# A nanobody against a DUF1320 domain-containing protein

## The starting design

The starting design is a 112-residue nanobody (VHH) that sits against the N-terminal region of a DUF1320 domain-containing protein from the Bacteroidota/Chlorobiota group. All structures and binding effects here come from computation rather than measurement.

Target: MYTNLNEILLEFSPEELARITGDPSGVTIDQNRVQYAIDNAKDVIDSFLRSRYPTPFDVVPSLVNFIARELAIANLYEYYNHNGFLPPTIAKRKSYAMYLLRQIQEGNLQLDNIGNFVRPTVVVNKMPENRLFNDDLLDSFVEL

Starting design: EVQLVESGGGLVQAGGSLRLSCVASGITFFRARMAWYRQPPGNERDWVATIEGKGIFYADSVKGRFTVSRDNAKNTLYLQMNSLEPEDTATYYCWDHKVRIWGQGTLVTVSS

In silico complex, binder last:
């Protein structure tokens, strides 16, 4: 997952999260509703980025984690608040997250994820080094 | 220079008690949103409790066993842990929402 409840609680008051997910007393958080909001944020990010990056990410870049939290928080309001009302501060945060997502999609902002690649000089399985292959074809070419 | 330093961790038998402390320097705790998190070996950090103003909120797994308090004069956040279970074994961290920093953590090991 690109974010989780524990990370959302770094930003979101537990009392407020309980209220928005369906407990007016502010005591009990509906974790299924939180997870639904998180899952949808991930689907949006994957949809934007799959033309440029291998999604879903195995190692989540820190910027993707940030965007996922912001979109999940916006989803919580849009899905569960009265009439889907999105407070102006949350709307600005969503807009900034979407701006960043578009910048990544367009190649104007590179993710800071340091991925290892199979480099051309690393011959793991592209040089036919298996003697079982009986490199007869290669050997006849070299002898010619 | 802002720092949070947790202490009070150690080895305790199941059913025992520990009191953790988180001392801040370079900031004040007055009415700040502070939290305790814990990271079990090989797992993600889990939310334990949050204090904000006078409100205190606990994860279901610790309600009734853990108590958060703070001493604003000492810039110290406390976690009193009672009726400890092996599942409470973790490194415990404090978190300050305003400056968005973690302490270094203090290890709690609960033996069965």

Numbering is sequential along each chain, with no antibody scheme. The binder's framework does much of the work: Tyr37, Arg45, Asp46 and Trp47 hydrogen-bond to target Asn6, and Glu44 to target Asn4. Binder Tyr37, Trp95 and Trp102 gather around target Leu10, while Trp47, Thr50 and Phe57 cover target Pro14. Binder Arg100 forms a salt bridge with target Glu11.

Each mutant is made from the best design so far, the working design, and compared with it.

## R33W

Binder Arg33, in CDR1, hydrogen-bonds to the backbone of target Glu11 and rests against Ser13. The bottom line on R33W is improved predicted binding, and it enters the working design. Tryptophan gives up the hydrogen bond but lies across target Glu11, Phe12 and Ser13. Its broad ring probably covers this helix-to-loop junction better than a flexible arginine.

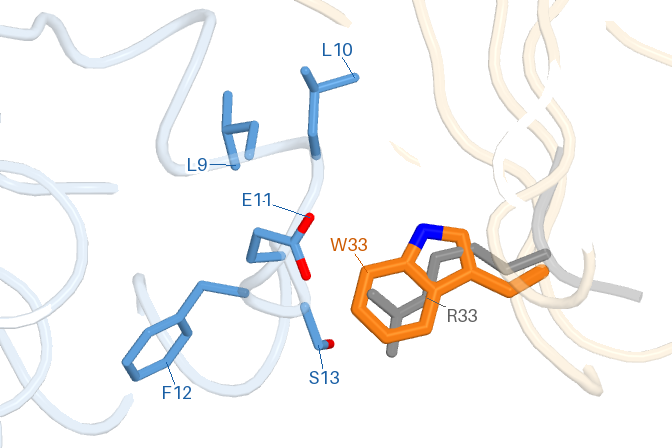
R33W beside target Glu11, Phe12 and Ser13, with the old side chain gray, the new one orange and target residues blue. Each close-up shows one of several predicted models, with close polar atoms joined by dashes; the text counts only contacts that most of the models share.

## E52Q, F57W and R100N

In CDR2, binder Glu52 hydrogen-bonds to target Ser13 and Phe57 touches Pro14 and Glu15; in CDR3, Arg100 pairs with target Glu11. With E52Q, F57W and R100N, predicted affinity worsens sharply. No reliable pose emerges. Losing the salt bridge is a plausible cause, but the replacements cannot be separated.

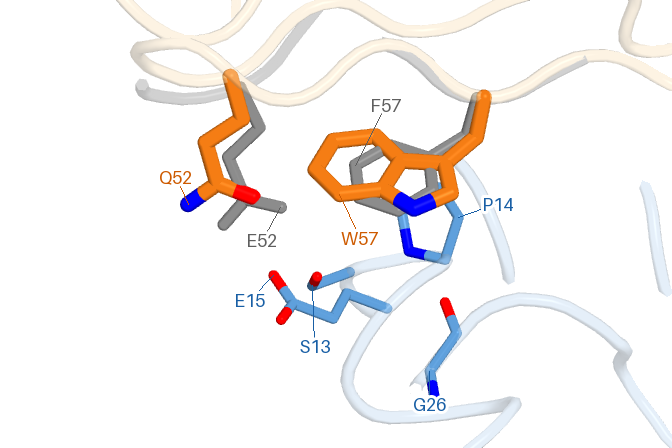
F57W and E52Q laid onto the earlier pose, near target Ser13, Pro14 and Glu15.

## F29I, W33R and F57Y

Binder Phe29 has no consistent target contact, Trp33 covers target Glu11 to Ser13, and Phe57 meets Pro14 and Glu15. I read this mutant as a large predicted loss, with no dependable placement. The starting design docks with Arg33, so that reversion alone seems an insufficient explanation.

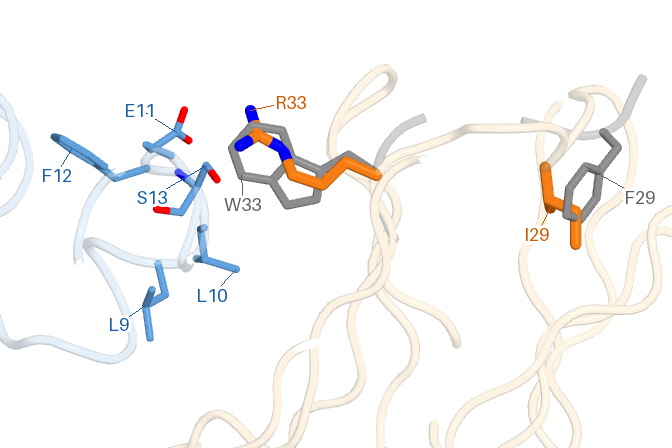
W33R and F29I overlaid on the earlier pose, with target Leu9 to Ser13.

## W33Y, E52T and R100E

Binder Trp33 and Glu52 both touch target Ser13, and Arg100 pairs with Glu11. The upshot is far poorer predicted binding, with the pose unresolved. Glutamate at binder position 100 would face a like charge, though the other replacements may also contribute.

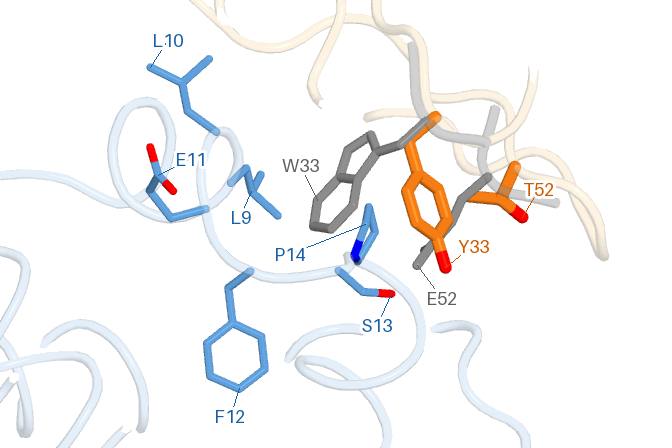
W33Y and E52T superimposed on the earlier pose, with target Leu9 to Pro14.

## F57N

Binder Phe57 lies against target Pro14 and Glu15. After F57N, predicted affinity improves, and the replacement is kept. Asn57 still touches Pro14 and adds a hydrogen bond to the backbone of target Gly26. A small amide seems well suited to reaching this loop's backbone.

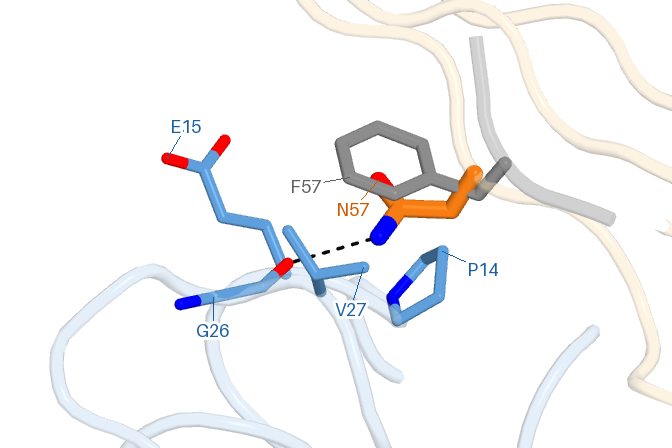
F57N among target Pro14, Glu15, Gly26 and Val27.

## T50G

Binder Thr50, in CDR2, rests on target Pro14. As I see it, T50G is a major loss for modelled binding, and the complex becomes uncertain. Glycine has no side chain, so it probably leaves a gap beside the proline and may loosen the binder's strand.

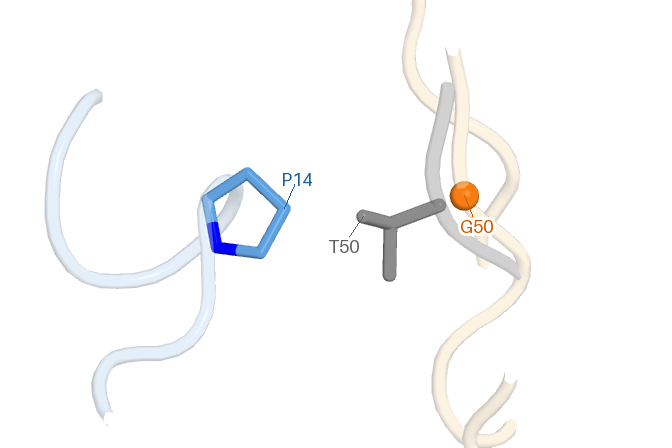
T50G placed on the earlier pose beside target Pro14.

## E52Y

Binder Glu52 hydrogen-bonds to target Ser13 but sits near the like charge of Glu15. The verdict on E52Y is much poorer predicted binding. Tyr52 leans against Ser13 without the hydrogen bond, and the pose shifts. The bulky ring may be hard to accommodate, outweighing any relief of charge repulsion.

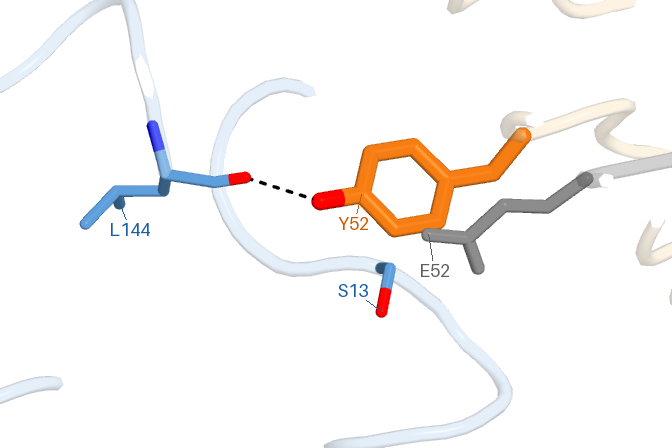
E52Y with target Ser13 and Leu144.

## E52H

The same binder glutamate, bonded to target Ser13 and close to Glu15, now becomes histidine. Predicted affinity is roughly maintained, so the working design stands. His52 only grazes Ser13. Losing the hydrogen bond and removing the repulsion may about cancel.

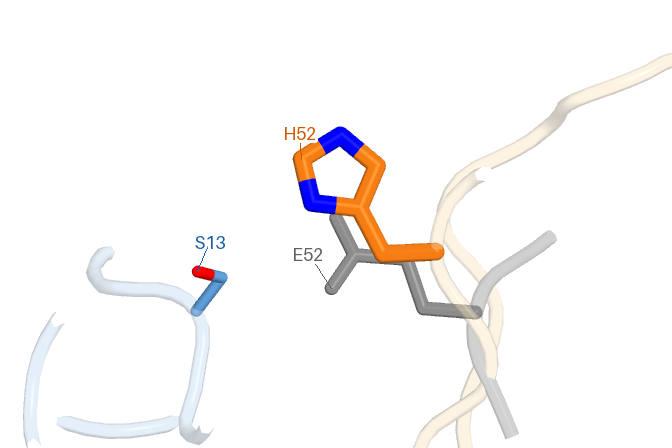
E52H next to target Ser13.

## W33N, W95Y and R100N

Binder Trp33 covers target Phe12 and Ser13, Trp95 in CDR3 contacts Leu10, and Arg100 pairs with Glu11. I count this mutant as a heavy predicted loss, without a credible pose. Both tryptophans shrink and the salt bridge partner goes, so no single replacement can be blamed.

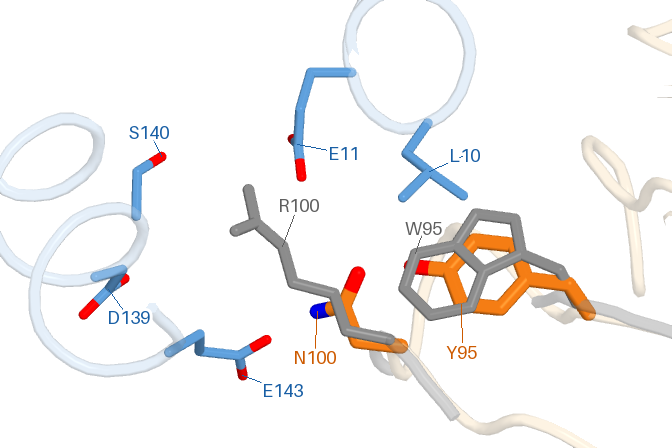
R100N and W95Y laid onto the earlier pose, with target Leu10, Glu11 and Glu143.

## N57I

Binder Asn57 touches target Pro14 and hydrogen-bonds to the Gly26 backbone. N57I comes down to poorer predicted binding, so asparagine stays. Ile57 contacts target Pro14, Val27 and Ile29, but its side chain cannot form the hydrogen bond. Since phenylalanine also trails asparagine, that bond appears more valuable than hydrophobic contact here.

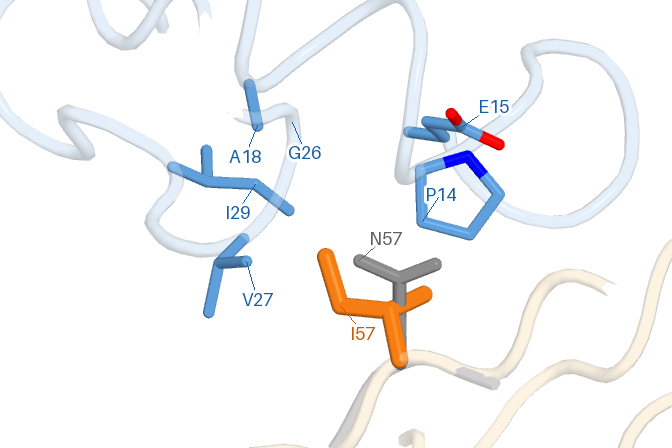
N57I among target Pro14, Gly26, Val27 and Ile29.

## R100Q

Binder Arg100 makes the salt bridge to target Glu11. With R100Q, expected affinity falls steeply, and no trustworthy pose remains. Glutamine is polar but shorter and uncharged. This lone replacement suggests that the charge pair matters, consistent with the earlier mutants that remove it.

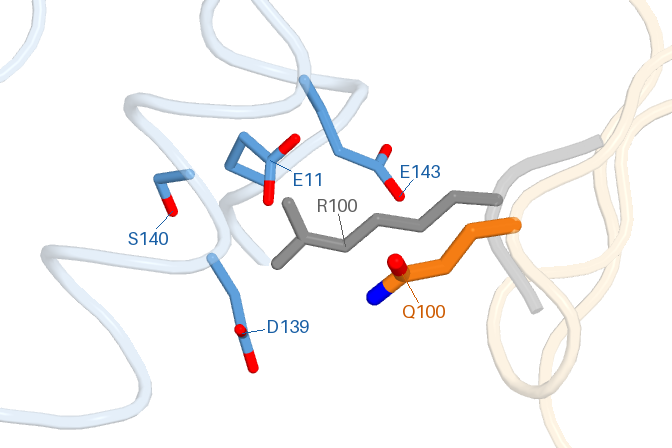
R100Q overlaid on the earlier pose, with target Glu11, Asp139, Ser140 and Glu143.

## H97Q

Binder His97, in CDR3, only brushes target Leu10 and Glu11. To my eye, H97Q is a large loss for predicted binding, with no settled placement. Such light contacts do not explain the result; perhaps histidine helps shape CDR3.

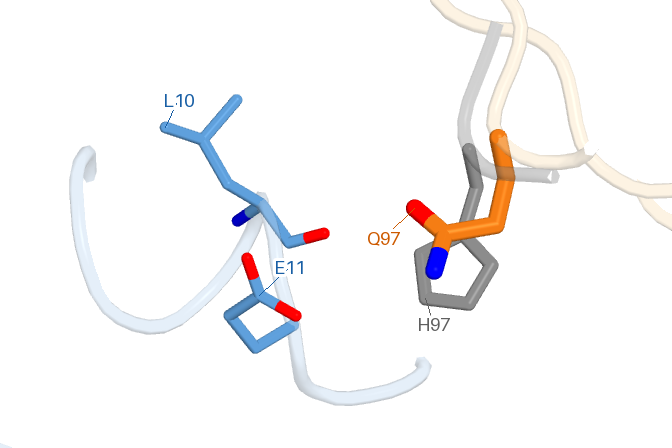
H97Q superimposed on the earlier pose, near target Leu10 and Glu11.

## W33E, T50W and R100Q

Binder Trp33 lies on target Phe12 and Ser13, Thr50 on Pro14, and Arg100 pairs with Glu11. The net result is far poorer computed binding and an undetermined pose. R100Q alone already does this, so we learn little about the other replacements.

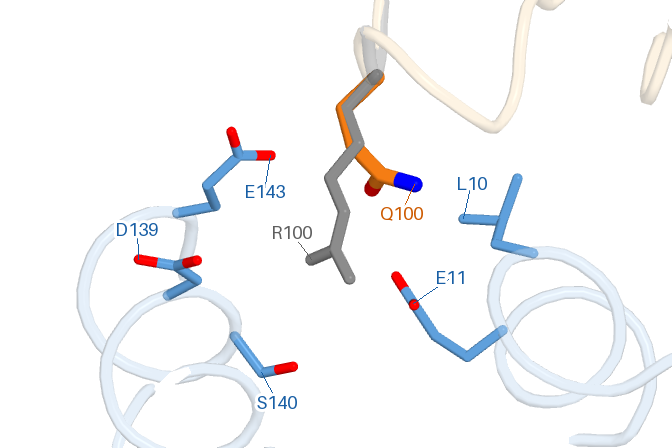
R100Q from this mutant on the earlier pose, with target Leu10, Glu11 and Glu143.

## E52K

Binder Glu52 still hydrogen-bonds to target Ser13, with Glu15 nearby. With E52K, predicted affinity improves, and lysine joins the working design. Lys52 makes only glancing contact with target Ser13 and Glu16. The likely benefit is electrostatic: a flexible, positive side chain now faces an acidic patch, an advantage that tyrosine and mostly neutral histidine lack.

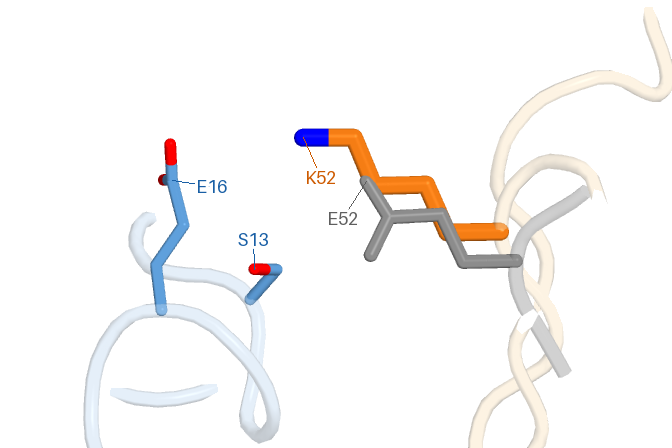
E52K near target Ser13 and Glu16.

## G55S, I56T and V99S

In CDR2, binder Gly55 skims target Glu15; neither its neighbor Ile56 nor Val99 in CDR3 holds a lasting contact. I take this mutant as a predicted gain, and all its replacements carry forward. Ser55 hydrogen-bonds to Glu15, while Thr56 and Ser99 still make no regular contact. The new bond is a plausible reason, but no mutant isolates it.

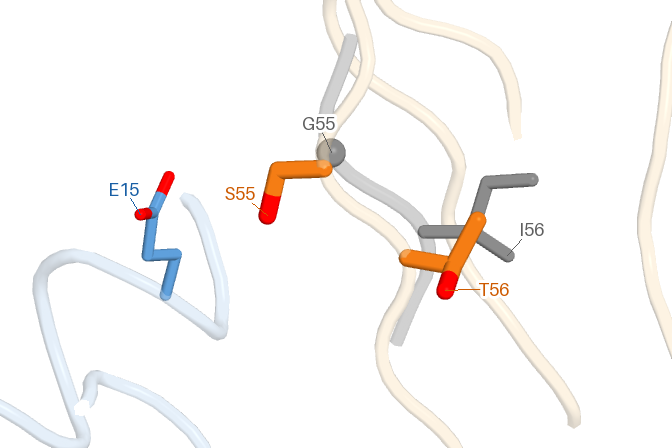
G55S and I56T with target Glu15.

## W95S

Binder Trp95 presses against target Leu10. The bottom line on W95S is much poorer predicted binding, with no convincing pose. Serine is small and polar, so it probably strips away part of the leucine's hydrophobic cover.

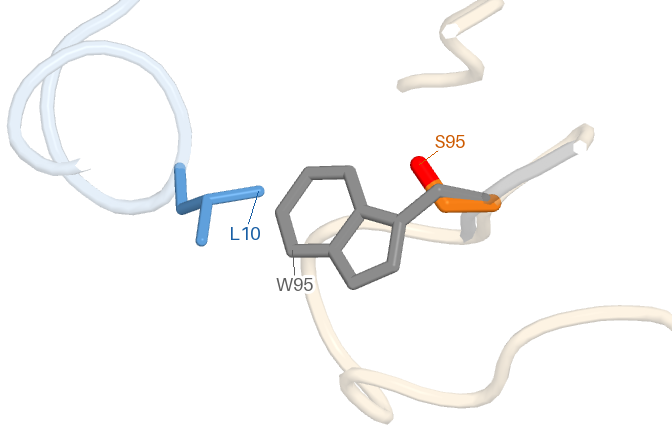
W95S laid onto the earlier pose beside target Leu10.

## T50K

Binder Thr50 sits against target Pro14. After T50K, modelled affinity worsens greatly, and the binder cannot be placed with confidence. A long, charged lysine likely fits poorly against the proline. Together with T50G, this suggests a snug site that needs a compact side chain.

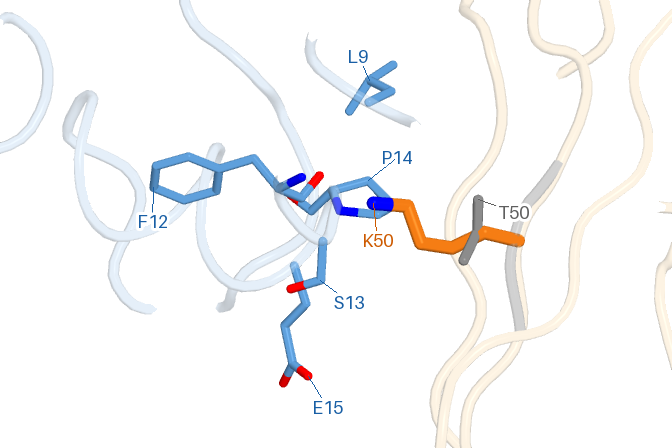
T50K overlaid on the earlier pose, with target Leu9 and Phe12 to Glu15.

## The final design

The best design overall carries R33W, E52K, G55S, I56T, F57N and V99S. It is predicted to bind far better than the start, and its modelled interface is confident. In it, binder His97 hydrogen-bonds to the backbone of target Leu10.

Final design: EVQLVESGGGLVQAGGSLRLSCVASGITFFRAWMAWYRQPPGNERDWVATIKGKSTNYADSVKGRFTVSRDNAKNTLYLQMNSLEPEDTATYYCWDHKSRIWGQGTLVTVSS

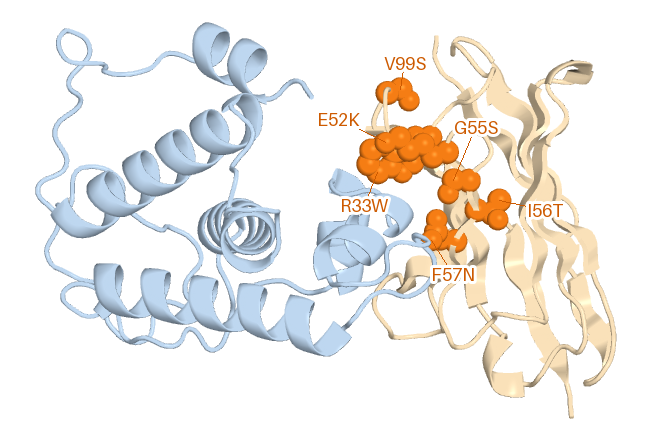
The final complex, with the target pale blue, the binder pale orange and side chains that differ from the start as orange spheres.

## What this target wants

The predictions favor aromatic cover for target Leu10, from binder Tyr37, Trp95 and Trp102, and tryptophan at binder position 33 over target Glu11 to Ser13. They favor arginine at 100 to pair with target Glu11, histidine at 97, and a compact threonine at 50 against target Pro14. The framework's hydrogen bonds to target Asn6 persist in the final design, though no mutant tests them.

In CDR2, the predictions prefer lysine at 52 near the target's acidic Glu15 and Glu16, and asparagine at 57 to reach the Gly26 backbone. Serine at 55, bonded to Glu15, may help too. They argue against tyrosine at 52, hydrophobic side chains at 57, glycine or lysine at 50, serine at 95, glutamine at 97, and giving up the positive charge at 100.